# Mutating an antibody Fv against a carboxymuconolactone decarboxylase family protein

The target was a carboxymuconolactone decarboxylase family protein from a Chloroflexota bacterium: MPGEDRVEQGVRVTHRLWGRTRGEKAQKALETLNPRFREFVNQGFSLYTGSALDPKTRSLCTLAALIVLGHEEEVKLHVYGALNNGATQEEIEELLMQMSVYGGVPVAINAWAVARRVFAKYQRPDDLP

The starting Fv, numbered sequentially along each chain, was: VH: QVQLQQSGAELVRPGTSVKISCKASGYTFTSSYLGWVKQRPGHGLEWIGDIFPFDGDTNYNEKFKGKATLTADTSSSTAYMQLSSLTSEDSAVYFCATDYNSDTYWGQGTTLTVSS VL: DIQMTQSSSSFSVSLGDRTTITCKASEDVGFDYAWFQQKPGNAPRLLISGFGKLQTGVPSRFSGSGSGKDYTLSITSLQTEDVATYYCQQDYSKVITFGGGTKLEIK

Predicted complex (target, then binder):
Amino acid sequence: MPGEDRVEQGVRVTHRLWGRTRGEKAQKALETLNPRFREFVNQGFSLYTGSALDPKTRSLCTLAALIVLGHEEEVKLHVYGALNNGATQEEIEELLMQMSVYGGVPVAINAWAVARRVFAKYQRPDDLP
Amino acid sequence: QVQLQQSGAELVRPGTSVKISCKASGYTFTSSYLGWVKQRPGHGLEWIGDIFPFDGDTNYNEKFKGKATLTADTSSSTAYMQLSSLTSEDSAVYFCATDYNSDTYWGQGTTLTVSS
Amino acid sequence: DIQMTQSSSSFSVSLGDRTTITCKASEDVGFDYAWFQQKPGNAPRLLISGFGKLQTGVPSRFSGSGSGKDYTLSITSLQTEDVATYYCQQDYSKVITFGGGTKLEIK
């Protein structure tokens, strides 16, 4: 099956981003929406396994796009994922400052408010691979 | 040690306003959202809204917009909730709460009685 | 707003029994749910954060789980100190909501 190894790689990336429990919940939600779309999304996540950028760097790149585009629910998920991939609060806050230059101050402020709620509640999951 | 100390019980007339305080200690007051929750006897918990004291950023439950006003005084590490146009339905216990260091800390509650 | 529904407002359970309290969300709230315990005259206490993480000092007989829109709190061996009202919460959206509460009593 074309893309099957990449689909499994993508699934493992979601477990690394959010822990096995939350990653599997996301997988079940995608399956319920559309199984073919779930495969496509996981092929996209498999890009995190490339050797040129480490997972932390990839999470920060993903966050940059989500902040600028104003996708606040996705910012929430990927701030949590970035922390699990070894980003610090200080690094994520510097990213927010940097993205205010490219996405505008209001979008960065909104994303920052989301990030602050994640920082306050953050507990590293004990089911990371 | 995180503590949230609320002001004392209030007995007020309908149509008036009241301001309840929540004094914070044991953590950096400006760096965490501080929220307010309403509980009527025999009823559940209702989230009213919260405030980020550093910049005054607020979020409100739509039910409480126009009813509740949240403010913070960073110099005294004290959050305030003002309730306006009071009715008997505002009689409740009100809690402040904050998420800090992966836990939730609550004030002791302030009982508000609105009676004619 | 996301509604959190606890269909049982109260029920009685024998000491030592397993019990389960349920909460249904109007939307899938992902990992952004919590369970609180409240005893009469006290403020609520956080028991379970998202994905079933027990807070420090909470007995291991408590556990939480979620699937789709359905969230549960389980107590495997009920003790006298577990008599309380239990609330689910979501903070997936900017507007936080609680379930209506489930009061747990001993037979």

Every structure and every shift in binding described here came from computation, not experiment.

## Light-chain F51L

With F51L in CDR-L2, the mutant came out ahead in the prediction and became the template for further mutations. The starting Fv could not be placed reliably on the target, whereas Leu51 now rested against target Pro125. Without an earlier pose to compare, the reason for the gain was unclear.

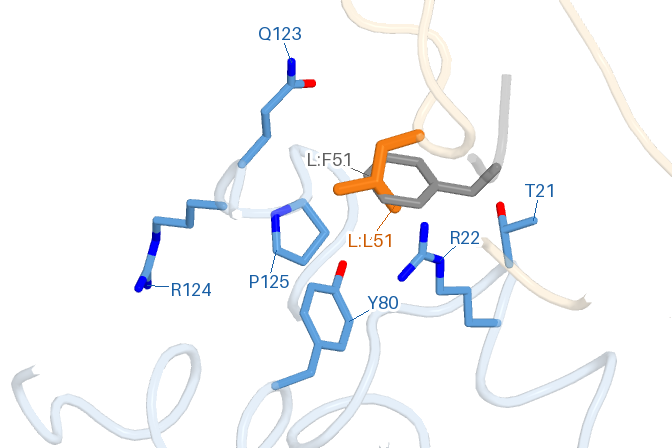
Light-chain F51L, with the old side chain gray, the new one orange and target residues including Arg22, Tyr80 and Pro125 blue. Dashes in these pictures mark polar contacts in a single prediction; the description keeps to bonds found in a majority of the models.

## Heavy-chain F52Y

The modelled interaction got stronger with F52Y in CDR-H2, and the mutation was kept. Both rings lay against target Arg116, while light-chain Phe31 picked up a contact with target Leu77. The added hydroxyl made no evident hydrogen bond, so the benefit may have come from a small adjustment in fit.

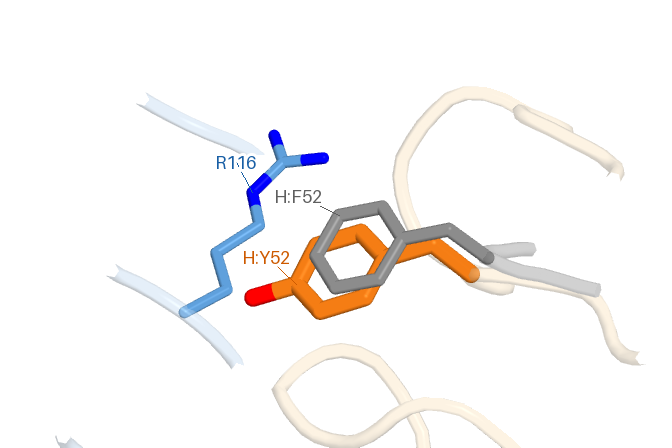
Heavy-chain F52Y beside target Arg116.

## Light-chain Y92R + K94V

Y92R + K94V, both in CDR-L3, put the mutant far behind in the prediction. Tyr92 had leaned on target Glu73 and hydrogen-bonded through its backbone to target Lys76, while Lys94 only grazed target Glu72. No reliable pose remained. Losing the better-engaged tyrosine was the likelier cause, though the mutations were not separated.

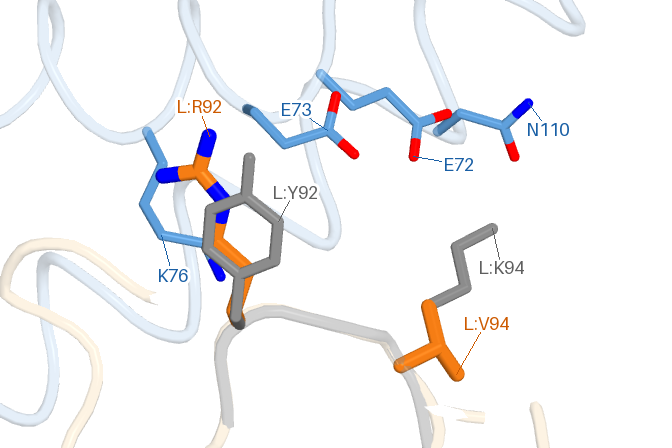
Light-chain Y92R + K94V overlaid on the template's pose, near target Glu72, Glu73 and Lys76.

## Heavy-chain S102F

S102F in CDR-H3 made the modelled interaction much weaker. Ser102 had formed a backbone-to-backbone hydrogen bond with target Ala120, bonded to the backbone of target Tyr122 and touched target Gln123. The mutant had no convincing placement, suggesting that a bulky ring could not fit so close to the target's main chain.

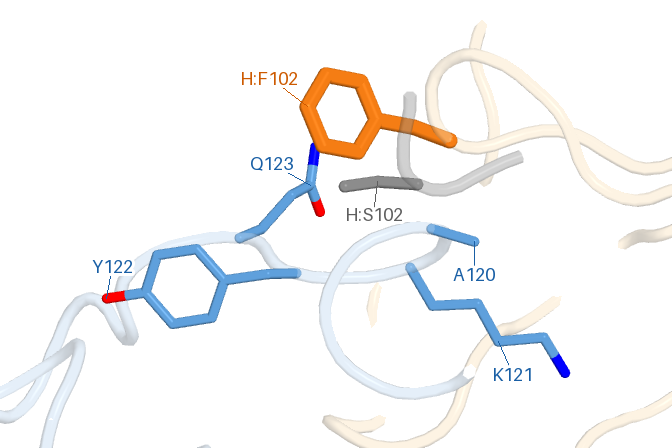
Heavy-chain S102F beside target Ala120 through Gln123.

## Heavy-chain D99E

The CDR-H3 mutant D99E came out behind in the prediction. Asp99 had packed against target Lys121, but Glu99 only brushed that lysine and its neighbor Ala120. Since the charge was unchanged, the extra methylene probably spoiled the fit.

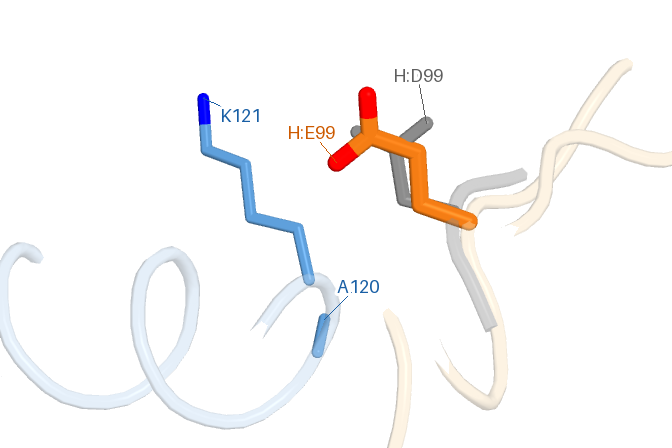
Heavy-chain D99E with target Ala120 and Lys121.

## Heavy-chain Y52G

Y52G in CDR-H2 greatly weakened the modelled interaction. Glycine removed the ring that had rested on target Arg116, and the pose became uncertain. An aromatic face is a good partner for arginine, so lost packing was a plausible cause, perhaps compounded by a more flexible loop.

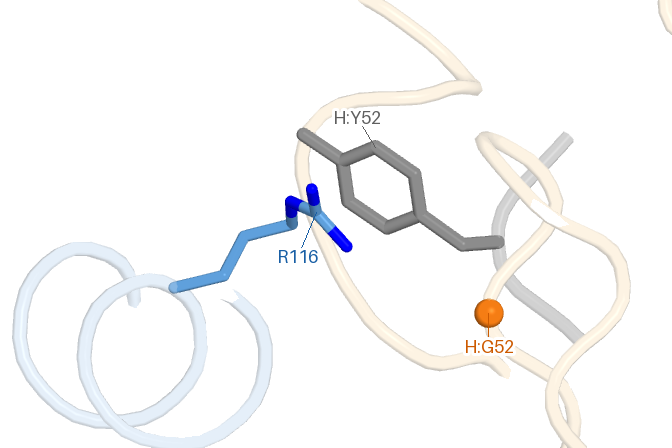
Heavy-chain Y52G next to target Arg116.

## Heavy-chain S102N + light-chain F31D

Combining S102N in CDR-H3 with F31D in CDR-L1 left the mutant far behind in the prediction. Ser102 had hydrogen-bonded to the target backbone, and Phe31 had nestled against target Trp18, Arg22 and Leu77. Aspartate would cover that partly hydrophobic patch poorly, and asparagine might crowd the serine's site, but with no dependable pose neither could be singled out.

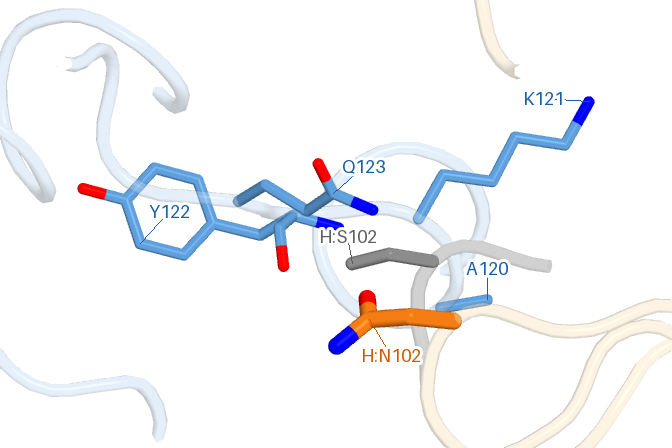
Heavy-chain S102N alongside target Ala120 through Gln123.

## Light-chain L51E + Y92P

The modelled interaction became much weaker with L51E + Y92P, in CDR-L2 and CDR-L3. In the template, Leu51 by now lay against target Tyr80, and Tyr92 engaged target Glu73 and Lys76. The mutant could not be positioned with confidence. Either a charge at a hydrophobic contact or proline's constraint on a hydrogen-bonding backbone could have been responsible.

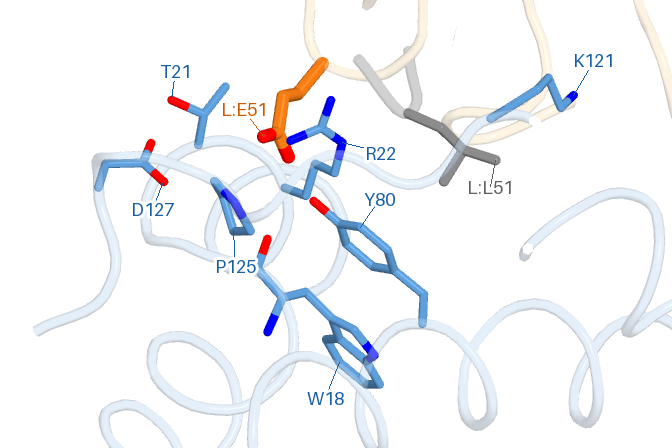
Light-chain L51E overlaid on the template's pose, near target Trp18, Arg22 and Tyr80.

## Heavy-chain Y52D

Y52D in CDR-H2 fell far behind the template in the prediction. Aspartate might in principle have paired with target Arg116, yet no credible pose emerged. As with glycine, the result suggested that this site depended on a ring's broad packing surface, which an opposite charge could not replace.

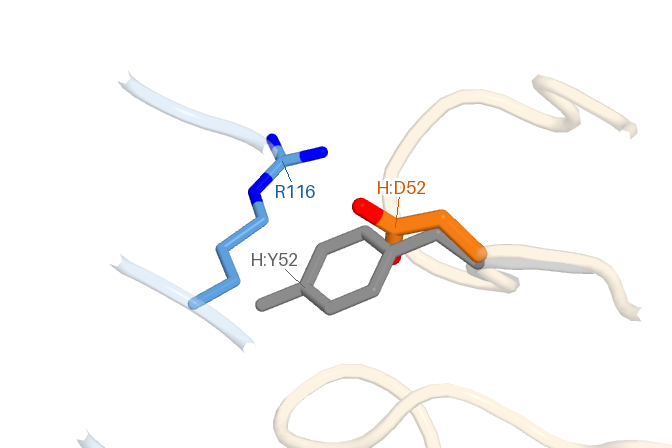
Heavy-chain Y52D overlaid on the template's pose, beside target Arg116.

## Heavy-chain D50Y + light-chain D91Q

Together, D50Y in CDR-H2 and D91Q in CDR-L3 weakened the modelled interaction sharply. Heavy-chain Asp50 had formed a salt bridge with target Arg117, as had light-chain Asp91 with target Lys121. Neutralizing both left no trustworthy pose. Charge pairing with this basic surface probably mattered, although tyrosine's bulk may also have interfered.

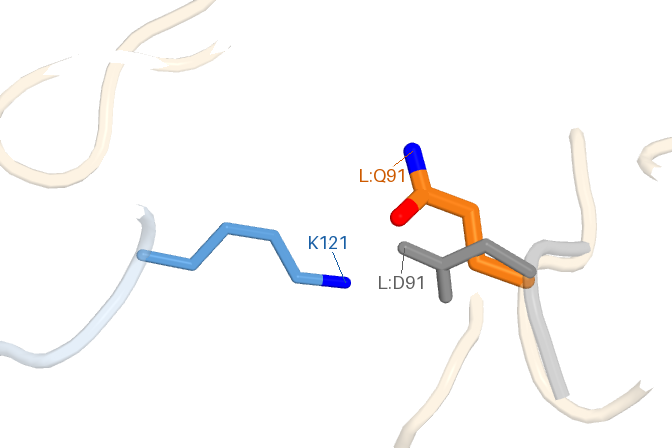
Light-chain D91Q overlaid on the template's pose, beside target Lys121.

## Light-chain L51W + Y92H

L51W + Y92H, in CDR-L2 and CDR-L3, came out far ahead in the prediction, and both mutations entered the template. Where leucine had contacted target Tyr80, Trp51 spread across target Trp18, Arg22, Leu77 and Tyr80, and its backbone hydrogen-bonded to Arg22. His92 kept the packing against target Glu73 and added a hydrogen bond to it, but gave up the backbone bond to target Lys76.

Elsewhere, light-chain Phe31 traded target Leu77 for Lys25, and light-chain Lys53 gained a backbone hydrogen bond to target Gln123. The apparent costs were that heavy-chain Ser102 lost its bond to target Tyr122 and light-chain Glu27 approached the like-charged target Glu73. The large indole seemed well suited to its aromatic and aliphatic surroundings, but this mutant could not divide the credit between the mutations.

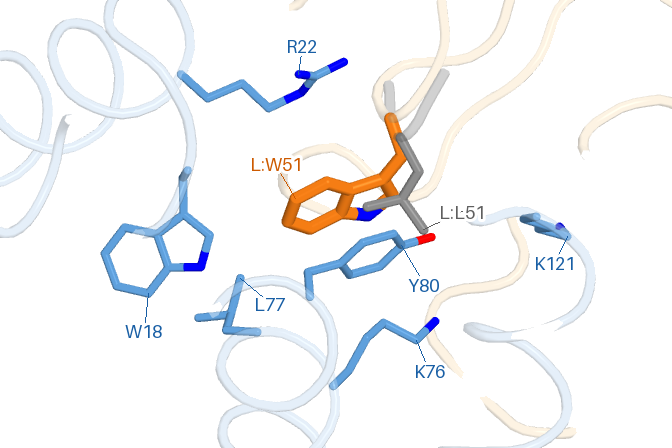
Light-chain L51W among target Trp18, Arg22, Leu77 and Tyr80.

## Light-chain W51A

With W51A in CDR-L2, the modelled interaction got much weaker. A methyl group could hardly span the target patch from Trp18 to Tyr80, and the Fv no longer had a well-defined placement. His92 was still present, so it evidently could not sustain the interface with only alanine at position 51.

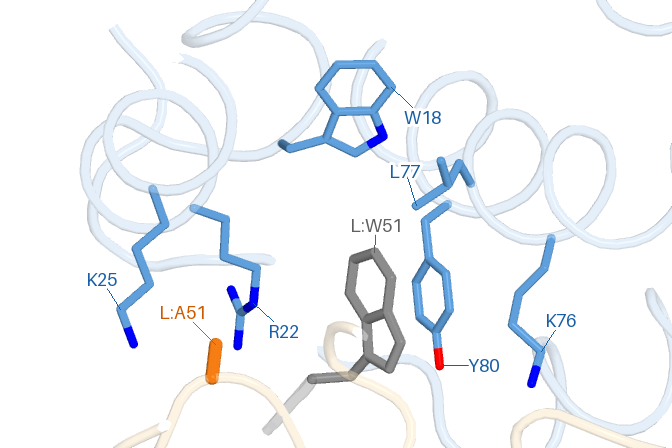
Light-chain W51A overlaid on the template's pose, near target Trp18, Arg22, Leu77 and Tyr80.

## Light-chain K53Y

K53Y in CDR-L2 ended up behind in the prediction. Lys53 had packed against target Gln123 and Asp126, with a backbone hydrogen bond to the former and a salt bridge to the latter. Tyr53 kept the packing, reached target Pro125 and hydrogen-bonded to Asp126, while the backbone of light-chain Gly66 bonded to target Lys25. These additions apparently did not repay the lost salt bridge and bond to Gln123.

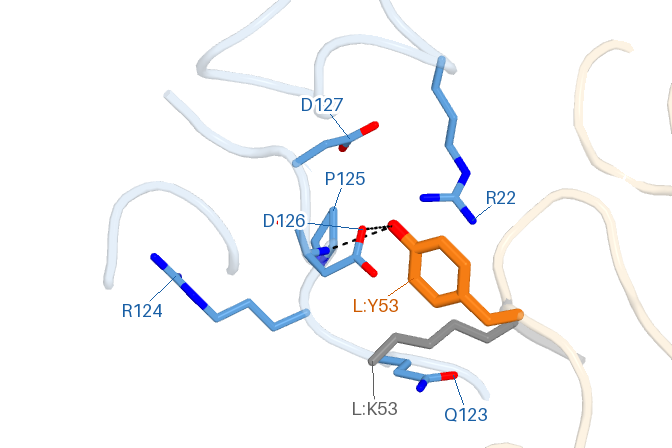
Light-chain K53Y with target Gln123, Pro125 and Asp126.

## Heavy-chain Y33F + light-chain W51A

Pairing Y33F in CDR-H1 with W51A in CDR-L2 gave a far weaker modelled interaction. The pose shifted, and Ala51 scarcely reached target Arg22. Tyr33 had lain against target Arg116 and Arg117, whereas Phe33 met Ala113 and Arg117. Target Arg116 lost its salt bridge to heavy-chain Asp55, touched heavy-chain Ser31 and exchanged packing for a hydrogen bond with heavy-chain Tyr52. Because W51A alone had been so damaging, the effect of Y33F remained unknown.

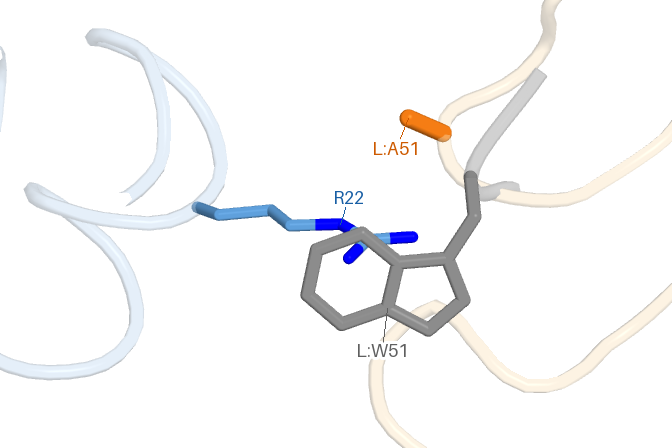
Light-chain W51A near target Arg22, with the template overlaid on the mutant's pose.

## Light-chain G50K + K53N

The CDR-L2 mutant G50K + K53N landed far behind in the prediction. The Gly50 backbone had hydrogen-bonded to target Arg22, and Lys53 had paired with target Asp126. No pose could now be assigned reliably. Lysine at position 50 may have crowded or repelled the arginine, and asparagine could not form the salt bridge, so either might have contributed.

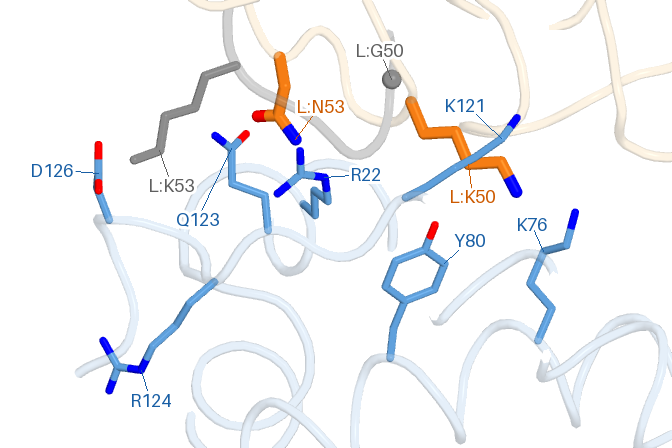
Light-chain G50K + K53N overlaid on the template's pose, near target Arg22, Gln123 and Asp126.

## Light-chain W51E

W51E in CDR-L2 left the modelled interaction far weaker. Glu51 packed against target Arg22 and formed a salt bridge with it, but the contacts with target Trp18, Leu77 and Tyr80 vanished. So did the backbone hydrogen bonds from light-chain positions 50, 51 and 53, although heavy-chain Ser102 regained its bond to target Tyr122. An ion pair seemed a poor substitute for the indole's coverage.

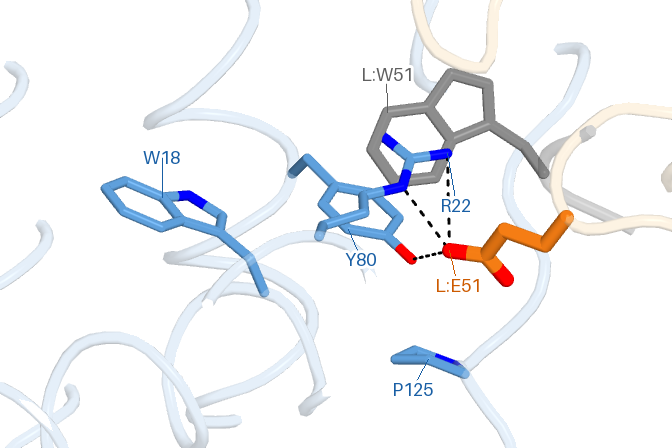
Light-chain W51E near target Trp18, Arg22 and Tyr80, with the template overlaid on the mutant's pose.

## Heavy-chain D99T

D99T in CDR-H3 came out about level in the prediction, and the template kept Asp99. The aspartate had by now formed a salt bridge with target Lys121, whereas threonine simply packed against target Ala120 and Lys121. Light-chain Asp91 lost its backbone bond to target Lys76, and light-chain His92 its packing against target Glu73. Perhaps in compensation, light-chain Gly66 bonded to target Lys25, and light-chain Glu27 no longer sat close to Glu73.

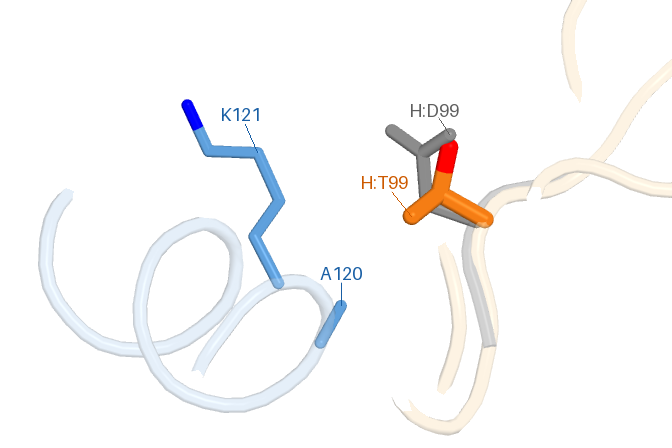
Heavy-chain D99T with target Ala120 and Lys121.

## Heavy-chain F52Y + light-chain F51W + Y92H

The best design carried these mutations relative to the starting Fv and finished far ahead of it in the prediction, with a confidently modelled interface.

Its sequence was: VH: QVQLQQSGAELVRPGTSVKISCKASGYTFTSSYLGWVKQRPGHGLEWIGDIYPFDGDTNYNEKFKGKATLTADTSSSTAYMQLSSLTSEDSAVYFCATDYNSDTYWGQGTTLTVSS VL: DIQMTQSSSSFSVSLGDRTTITCKASEDVGFDYAWFQQKPGNAPRLLISGWGKLQTGVPSRFSGSGSGKDYTLSITSLQTEDVATYYCQQDHSKVITFGGGTKLEIK

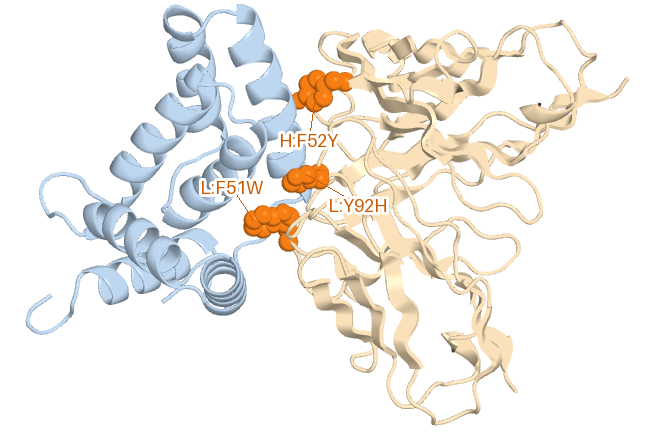
The whole complex, with the target pale blue, the Fv pale orange and the mutated side chains as orange spheres.

## What this target wants from a binder

The predictions favored aromatic packing supported by complementary charges. Light-chain position 51 did best with tryptophan, covering target Trp18, Arg22, Leu77 and Tyr80. Heavy-chain position 52 called for a ring against target Arg116, preferably tyrosine. Light-chain His92 hydrogen-bonded to target Glu73, though its own contribution was never isolated.

Around these, heavy-chain Asp50 and Asp55 paired with target Arg117 and Arg116, and light-chain Asp32, Asp91 and Lys53 with target Lys76, Lys121 and Asp126, respectively. Of those, only Lys53 was tested alone, and it outperformed tyrosine. In CDR-H3, the predictions preferred compact residues: serine at 102, and aspartate or threonine at 99.

They argued against enlarging those CDR-H3 residues, and against replacing light-chain Trp51 or heavy-chain Tyr52 with a small or acidic side chain, even with a target arginine close by.